# Antibody side chains against a Parabacteroides WYL domain

A lysine projects from a strand of the target, a WYL domain-containing protein from Parabacteroides sp. TM07-1AC. The starting antibody Fv met it with a phenylalanine and two acidic side chains, one from each chain. Nothing was assayed: all structures and binding effects here were computed.

Target: MRIIAKYGFLPWSRWKILFIGEQTLLPSPDITPEHFYKNCFGIIRDNKQPEKIILKVYKEQVDYVRSLPLHHSQQEVETGDGYAIFQYYIRPSFDFIQQLLWHRENMEVLQPASLRKEVYSILQQLLSRYQ

Starting Fv: VH: QVQLTESGPGLVAPSQSLSITCTVSGFSLTSYFVHWVRQPPGKGLEWLVVIPMDGNTKYNSALKSRLSISKDNSKSQVFLKMNSLQTDDTAMYYCARDTDESYWGQGTTLTVSS VL: DIELTQSPATLSVTPGDSVSLSCRASQSVYVILHWYQQKSHESPRLLIKYANKHASGIPSRFSGSGSGTDFTLSINSVETEDFGMYFCQQEDGGLLTFGGGTKLEIK

Folding the sequences together gives this model.
């Protein structure tokens, strides 16, 4: 097992291996994978707490997100011309941020302000590399 | 139909505790956030607390030491408790659902008086 | 914490007039700004969400504009049913802030 952090960077396929191999990393032996990952975007669980996240999704990515929800907490809260707004209750871990960036300019964090600022910082660093 | 209904004691003496219940119908507490908001007579709206789907609450920082919130998903009920009541806690107390359309209860009046 | 300042505190008008209500945030809320109407003895009613989108069933005479720190609710040709209180509200991470309100009253 290459993952050393308590609950961060845990692939789904390694969930049961972590329970067997690293029991001191888990708060309770009767925690289920569903309970453990309930408010995670994927299988990465870090120290961030779940937050209400509002995403604005543009153009053809709207239909993609509708047909393949990013997380079971997804709710569509507004529809406009060429966009829709979705709400989530998830931990904003790095895998969620990777998903945001994967959609490039067609996915925008409206809130929380902390996450919006974090993404902005990443984009500023990226912009500086292309200058 | 989405409905929220607040019920509470109406009149409470200073220094006592408030307990109010919000009973909801037409939606699941496992899918929506619920807020408590109060409005003193003739004044504006003051947000108190939110309980997310997982019950991991956030409080108005000025009132946090006196507030607690919980819910029973199976009974469709949200419970607000406020300790150490003073006369300036007199207000209409509302519960409200968050998301694509904001739904509010009709409110329940609390009067804090000797 | 973010503060929302509404002005004017009171706006006295005759039905048929057009009016604008202001909400200013102490720091940028981008477009996360909502408007509520509250008539006497009623609960707040959502009018405008995300600065400029109508909530369900809201008449077209209501419109919202703005982003960042300065927001406006406009009522084109006020009707008698529009008199009451108007509040702006922002949200960040599930934490809400309301403005102090603007009272729209008959002149």
């Amino acid at each position: 097992m290459r993952i050393i952090a308590k609950y961060g960077f845990l692939p789904w396929s390694r969930w049961k291996i972590l329970f067997i191999g690293e029991q001191t990393l888990l708060p309770s032996p009767d925690i289920t994978p569903e309970h453990f990952y309930k408010n995670c975007f994927g299988i990465i669980r870090d120290n961030k707490q779940p937050e209400k996240i509002i995403l604005k999704v543009y153009k053809e990515q709207v239909d993609y997100v509708r047909s393949l929800p990013l997380h079971h907490s997804q709710q569509e809260v507004e529809t406009g011309d060429g966009y829709a707004i979705f709400q989530y209750y998830i931990r904003p871990s790095f895998d969620f941020i990777q998903q945001l960036l994967w959609h490039r300019e067609n996915m925008e964090v409206l809130q929380p302000a902390s996450l919006r600022k974090e993404v902005y910082s990443i984009l500023q660093q990226l912009l500086s590399r292309y200058q | 139909q989405v409905q929220l209904t607040e019920s509470g004691p109406g009149l409470v003496a200073p220094s006592q505790s408030l307990s109010i219940t919000c009973t909801v119908s037409g939606f699941s507490l496992t899918s929506y956030f619920v807020h408590w908001v109060r409005q003193p007579p003739g004044k504006g709206l003051e947000w108190l607390v939110v309980i997310p789907m997982d019950g991991n609450t956030k409080y108005n920082s000025a009132l946090k030491s006196r507030l607690s919130i919980s819910k029973d998903n199976s009974k469709s009920q949200v419970f607000l408790k406020m300790n150490s009541l003073q006369t300036d806690d007199t207000a209409m107390y509302y519960c409200a659902r968050d998301t694509d359309e904001s739904y509010w209860g009709q409110g329940t009046t609390l009067t804090v008086s000797s | 914490d973010i503060e929302l300042t509404q002005s004017p505190a009171t706006l006295s008008v005759t039905p048929g007039d057009s009016v604008s209500l202001s909400c200013r945030a102490s720091q940028s809320v981008y477009v996360i700004l909502h408007w509520y109407q509250q008539k006497s003895h009623e609960s707040p009613r959502l009018l405008i969400k995300y600065a400029n989108k109508h909530a369900s069933g809201i008449p077209s005479r209501f419109s919202g504009s703005g982003s960042g720190t300065d927001f406006t609710l406009s009522i084109n040709s006020v009707e008698t049913e529009d008199f009451g209180m108007y509040f702006c509200q922002q949200e960040d991470g599930g934490l809400l802030t309301f403005g102090g309100g603007t009272k729209l009253e008959i002149k």

Numbering is sequential along each chain. Antibody residues are marked heavy or light, and all others belong to the target. Each mutant was built on the reference, the best design up to that point.

## 1. Heavy Phe33 and Asp98

This mutant had leucine in place of heavy Phe33, which packed against Lys52 and Tyr89, and serine in place of heavy Asp98, a salt-bridge partner of Lys52. It was predicted to perform far worse than the reference. No reliable pose emerged, perhaps because Lys52 lost an aromatic neighbor and a countercharge together.

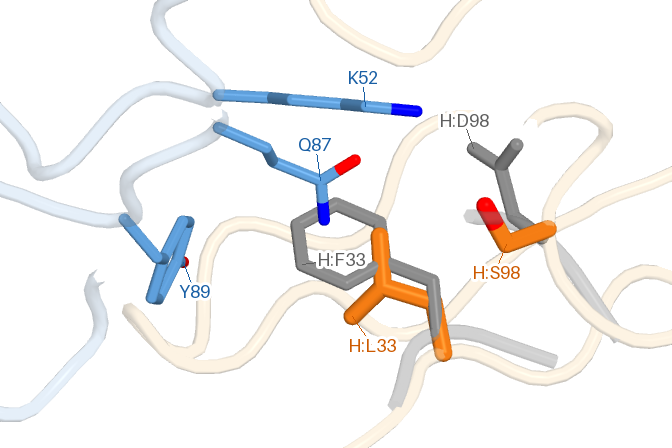
Heavy Leu33 and Ser98 (orange) overlaid on the earlier pose, with old side chains in gray and target Lys52, Gln87 and Tyr89 in blue. Each close-up shows one of several predicted models, with close polar atoms joined by dashes; the discussion ignores those that don't recur across predictions.

## 2. Heavy Asp100 and light Ile32

Arginine went in place of heavy Asp100, which lay against Val77, and valine in place of light Ile32, which touched Leu110 and Gln111. The modelled interaction grew stronger, and this became the reference. The packing partners stayed, while heavy Arg100 added a salt bridge to Glu76 and a hydrogen bond to its backbone. Exchanging an acid for a base near Glu76 and Glu78 plausibly helped.

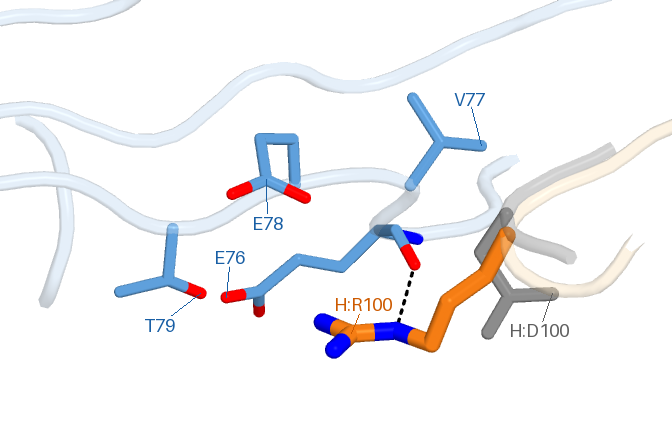
Arginine in place of heavy Asp100, with Glu76, Val77 and Glu78.

## 3. Heavy Phe33 and light Tyr50

Leucine in place of heavy Phe33, the neighbor of Lys52 and Tyr89, came with histidine in place of light Tyr50, which covered Ile54, Val77, Glu78 and Ile85. The computed verdict was strongly destabilizing for binding. The leucine made no lasting contact. The histidine hydrogen-bonded to Glu78 but left Ile54 and Val77, and light Lys49 lost its salt bridge to Glu78. One new polar bond apparently could not offset those losses.

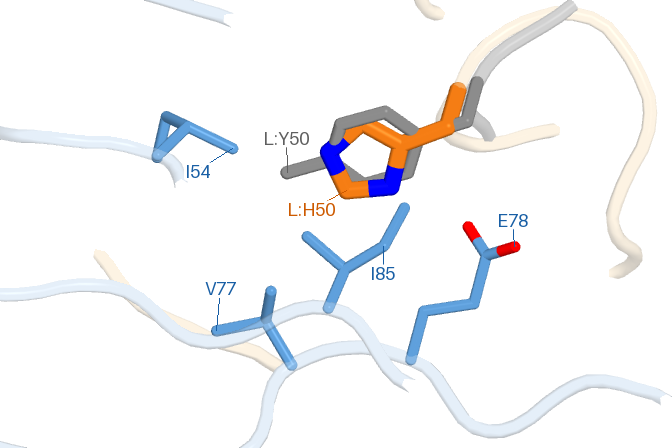
Histidine in place of light Tyr50, with Ile54, Val77, Glu78 and Ile85.

## 4. Heavy Tyr32 and light Glu91

Arginine stood in place of heavy Tyr32, which grazed Gln75, and asparagine in place of light Glu91, which salt-bridged Lys52 and made a backbone hydrogen bond to Gln111. Predicted affinity sank far below the reference. The pose was uncertain, but removing a charge partner of Lys52 was the likelier cause.

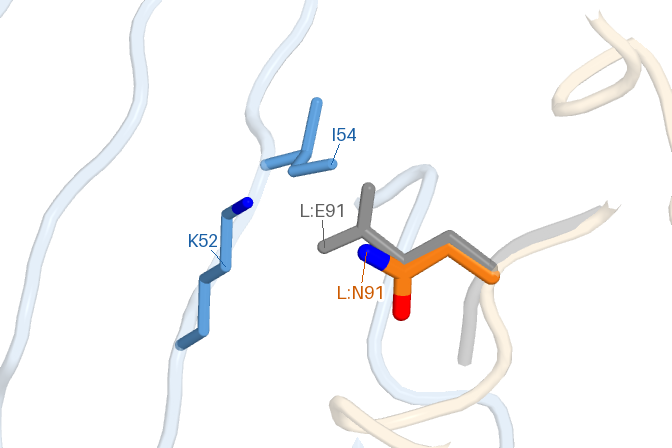
Asparagine in place of light Glu91, overlaid on the earlier pose beside Lys52 and Ile54.

## 5. Heavy Tyr32 and Asp54

The edits were alanine in place of heavy Tyr32, at the fringe of Gln75, and leucine in place of heavy Asp54, which packed against and hydrogen-bonded to Tyr89. The mutant performed worse than the reference in the prediction. Alanine held no contact, and leucine only brushed Asn39 and Tyr89, suggesting that this edge preferred a polar partner.

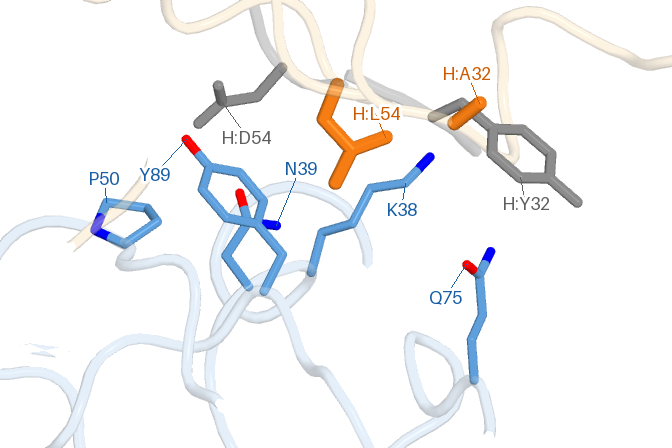
Leucine in place of heavy Asp54 and alanine in place of heavy Tyr32, with Asn39, Gln75 and Tyr89.

## 6. Heavy Asp98 and light Glu91

Both salt-bridge partners of Lys52 changed, with lysine in place of heavy Asp98 and serine in place of light Glu91. Relative to the reference, the predicted interaction was much weaker. No trustworthy pose was found. Lys52 would have faced a like charge where two acids had been.

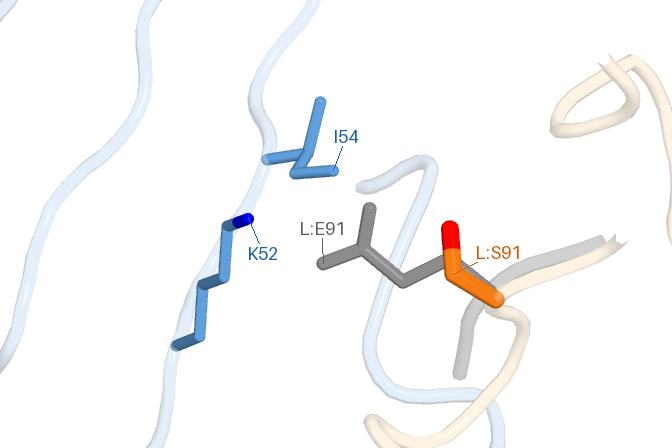
Serine in place of light Glu91, overlaid on the earlier pose beside Lys52 and Ile54.

## 7. Heavy Pro52, light Lys53 and Gly93

Valine went in place of heavy Pro52, against Tyr89, and histidine in place of light Lys53, against Glu78. Isoleucine went in place of light Gly93, which skimmed Glu51, Lys52, Gln111 and Pro112. The set was computed to be strongly destabilizing. Valine kept Tyr89, histidine kept Glu78 and reached Lys56 and Tyr83, and isoleucine merely grazed Glu51. These contacts did not explain so large a drop.

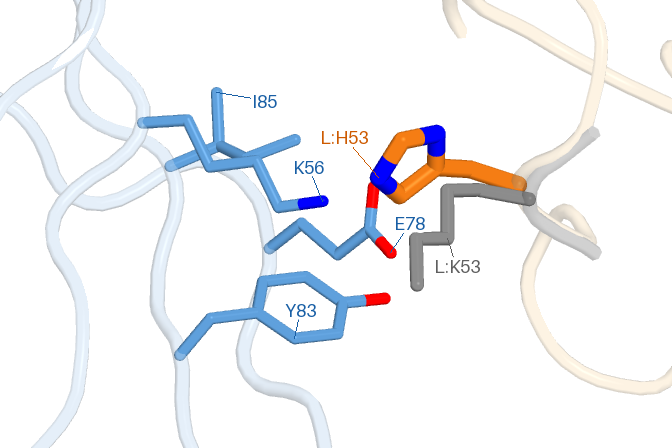
Histidine in place of light Lys53 near Lys56, Glu78 and Tyr83, with the old binder overlaid on the new pose.

## 8. Heavy Pro52 and Asn56

This mutant carried leucine in place of heavy Pro52, which rested on Tyr89, and proline in place of heavy Asn56, loosely touching Gln49 and Tyr89. Its expected affinity fell below the reference. Contacts changed little, so moving a proline may instead have disturbed the shape of CDR-H2.

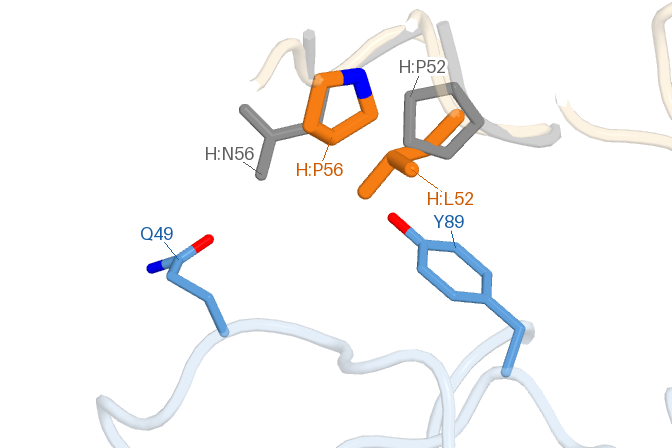
Leucine in place of heavy Pro52 and proline in place of heavy Asn56, with Gln49 and Tyr89.

## 9. Light Tyr30 and Asp92

Arginine went in place of light Tyr30, which lay against Arg116, and glycine in place of light Asp92, which touched Gln111 and hydrogen-bonded to the Ala113 backbone. Predicted performance was far worse than the reference. The arginine reached Leu110 but brought positive charge close to Arg116, while the glycine lost the hydrogen bond. Either could have hurt.

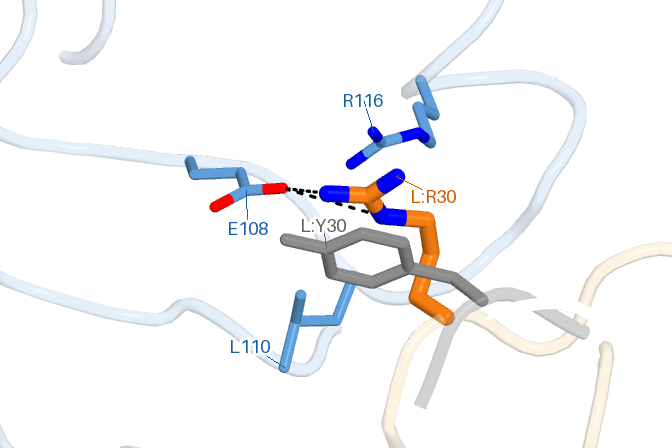
Arginine in place of light Tyr30, with Glu108, Leu110 and Arg116.

## 10. Heavy Asp54, Arg100 and light Glu91

Asparagine stood in place of both heavy Asp54, bonded to Tyr89, and light Glu91, paired with Lys52. Serine stood in place of heavy Arg100, which engaged Glu76 and Val77. The modelled interaction became much weaker. As with every mutant that neutralized light Glu91, no dependable pose formed, though that edit never came alone.

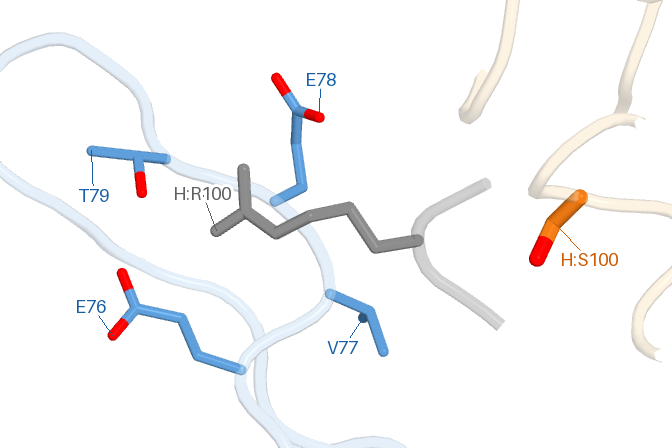
Serine in place of heavy Arg100, overlaid on the earlier pose beside Glu76, Val77 and Glu78.

## 11. Heavy Phe33 and light Glu91

Two neighbors of Lys52 shrank, with leucine in place of heavy Phe33 and aspartate in place of light Glu91. The predicted effect was destabilizing. Aspartate kept the salt bridge but lost the packing and the Gln111 bond, and leucine scarcely reached Lys52. The retained charge may explain why the drop was milder than with asparagine or serine there.

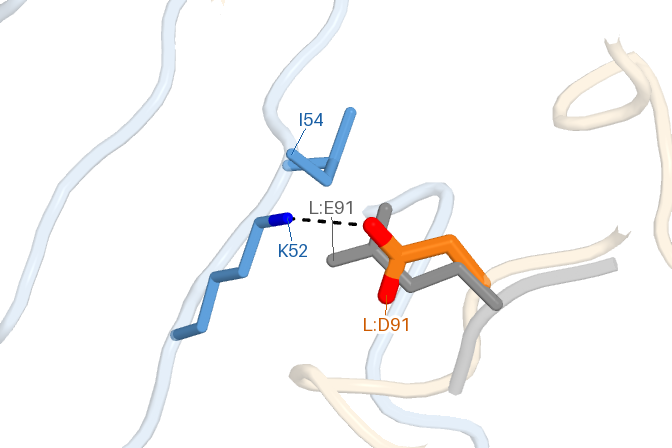
Aspartate in place of light Glu91, with Lys52 and Ile54.

## 12. Heavy Arg100 and light Gly93

Lysine went in place of heavy Arg100, the partner of Glu76 and Val77, and tyrosine in place of light Gly93, which had only glancing contacts. Predicted affinity rose above the reference, and both edits were carried forward. The lysine kept only Val77, so the Glu76 salt bridge seemed dispensable. The tyrosine spread over Pro112, Ala113 and Ser114 and hydrogen-bonded to the Ser114 backbone, the likelier source of the gain.

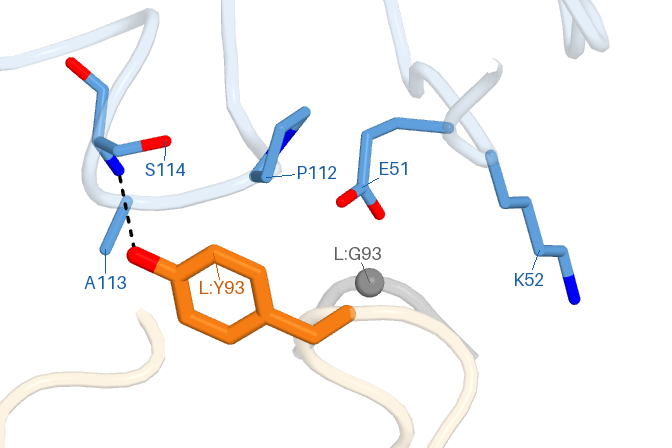
Tyrosine in place of light Gly93, with Pro112, Ala113 and Ser114.

## 13. Heavy Pro52, Thr99 and light Tyr30

This mutant had phenylalanine in place of heavy Pro52, on Tyr89, and glycine in place of heavy Thr99, which skimmed Gln75, Val77 and Gln87. It also had glutamine in place of light Tyr30, on Arg116. It was predicted to outperform the reference and replaced it. Phenylalanine kept Tyr89, glutamine packed against Leu110 and Arg116 without adding charge, and heavy Asp98 gained a hydrogen bond to Gln87. Glycine may have let CDR-H3 settle, but no edit could be credited separately.

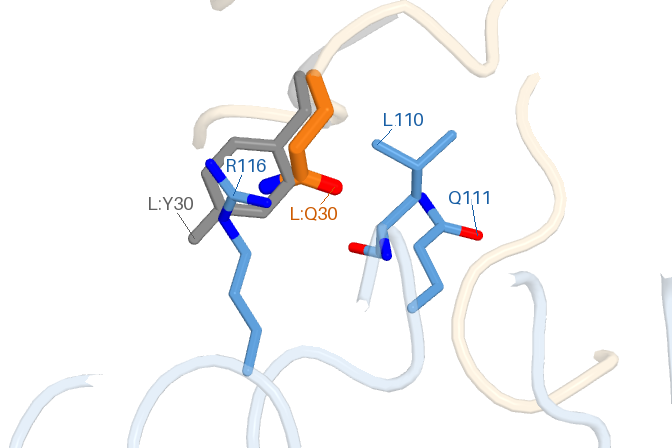
Glutamine in place of light Tyr30, with Leu110, Gln111 and Arg116.

## 14. Heavy Tyr32, Phe33 and Asp98

Glutamine went in place of heavy Tyr32, now packed against Gln75, and tyrosine in place of heavy Phe33, against Lys52 and Tyr89. Threonine went in place of heavy Asp98, bonded to Lys52 and Gln87. The computed interaction was much weaker than the reference's. None of the three held a contact, and the light chain's packing against Ile54 was lost too, suggesting a wider disruption around Lys52.

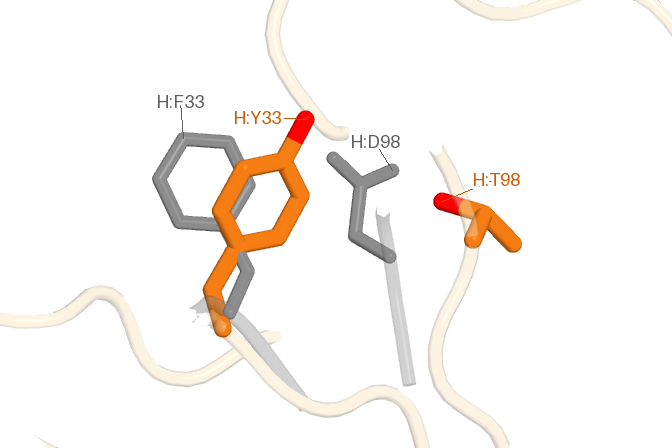
Tyrosine in place of heavy Phe33 and threonine in place of heavy Asp98, with the old binder overlaid on the new pose and no target residue near enough to draw.

## 15. Heavy Asn56, Gly99 and light Tyr93

Tyrosine stood in place of heavy Asn56, now hydrogen-bonded to Tyr89, and asparagine in place of heavy Gly99, lightly touching Gln75, Val77 and Gln87. Glutamate stood in place of light Tyr93, which covered Pro112 through Ser114. The prediction was strongly destabilizing. The tyrosine traded Tyr89 for Gln49, the asparagine bonded to Gln75, and the glutamate covered less surface and sat near Glu51. Repulsion and lost contacts probably outweighed the new bonds.

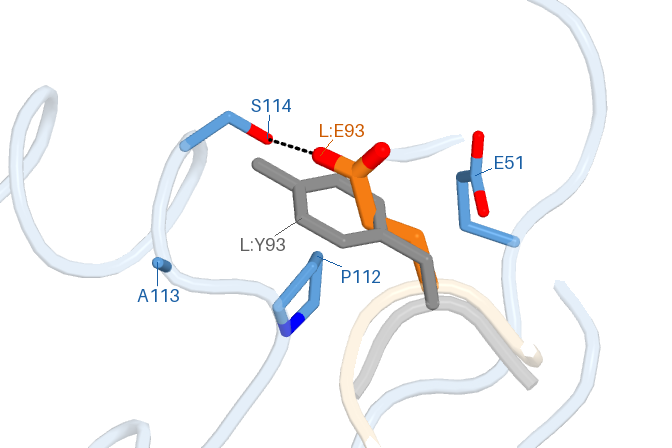
Glutamate in place of light Tyr93, with Glu51, Pro112, Ala113 and Ser114.

## 16. Light Asn52 and Lys53

Methionine went in place of light Asn52, which grazed Tyr83, and leucine in place of light Lys53, which lay against Glu78. Modelled affinity slipped below the reference. Methionine found no steady partner. Leucine still packed against Glu78, but presumably suited that acid less well than lysine had.

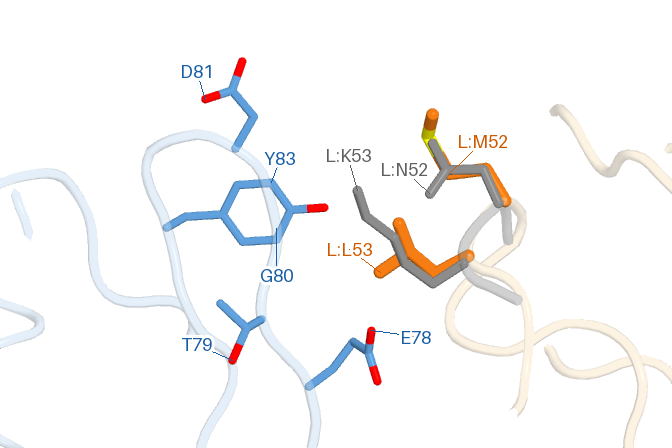
Leucine in place of light Lys53 and methionine in place of light Asn52, with Glu78, Asp81 and Tyr83.

## What the predictions favored

The best design was mutant 13, predicted to bind far better than the start, with a confidently modelled interface. It carried heavy Phe52, Gly99 and Lys100, and light Gln30, Val32 and Tyr93.

Final Fv: VH: QVQLTESGPGLVAPSQSLSITCTVSGFSLTSYFVHWVRQPPGKGLEWLVVIFMDGNTKYNSALKSRLSISKDNSKSQVFLKMNSLQTDDTAMYYCARDGKESYWGQGTTLTVSS VL: DIELTQSPATLSVTPGDSVSLSCRASQSVQVVLHWYQQKSHESPRLLIKYANKHASGIPSRFSGSGSGTDFTLSINSVETEDFGMYFCQQEDYGLLTFGGGTKLEIK

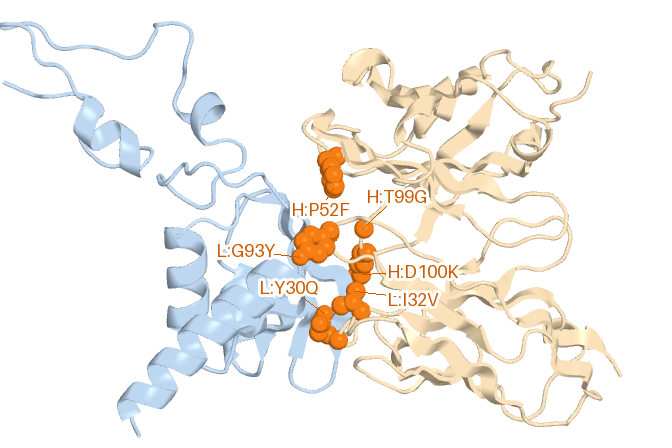
The final complex, with the target pale blue, the binder pale orange and side chains changed from the start as orange spheres.

Because edits always came in groups, each preference was an inference. Above all, the predictions favored meeting Lys52 with two acids, heavy Asp98 and light Glu91, and the ring of heavy Phe33. Every mutant that altered any of these fared worse.

Around Tyr89, they favored aromatic packing from heavy Phe33 and Phe52, with hydrogen bonds from heavy Asp54 and Asn56. The strand around Val77 and Glu78 suited light Tyr50 plus basic side chains at heavy 100, light 49 and light 53. Pro112 through Ser114 suited a tyrosine at light 93 beside light Asp92, and Leu110 suited the uncharged light Gln30 and Val32.

They disfavored positive charge facing Lys52 or Arg116, negative charge near Glu51, smaller replacements for heavy Phe33 or light Tyr50, and aliphatic side chains at polar positions such as heavy 54 and light 53.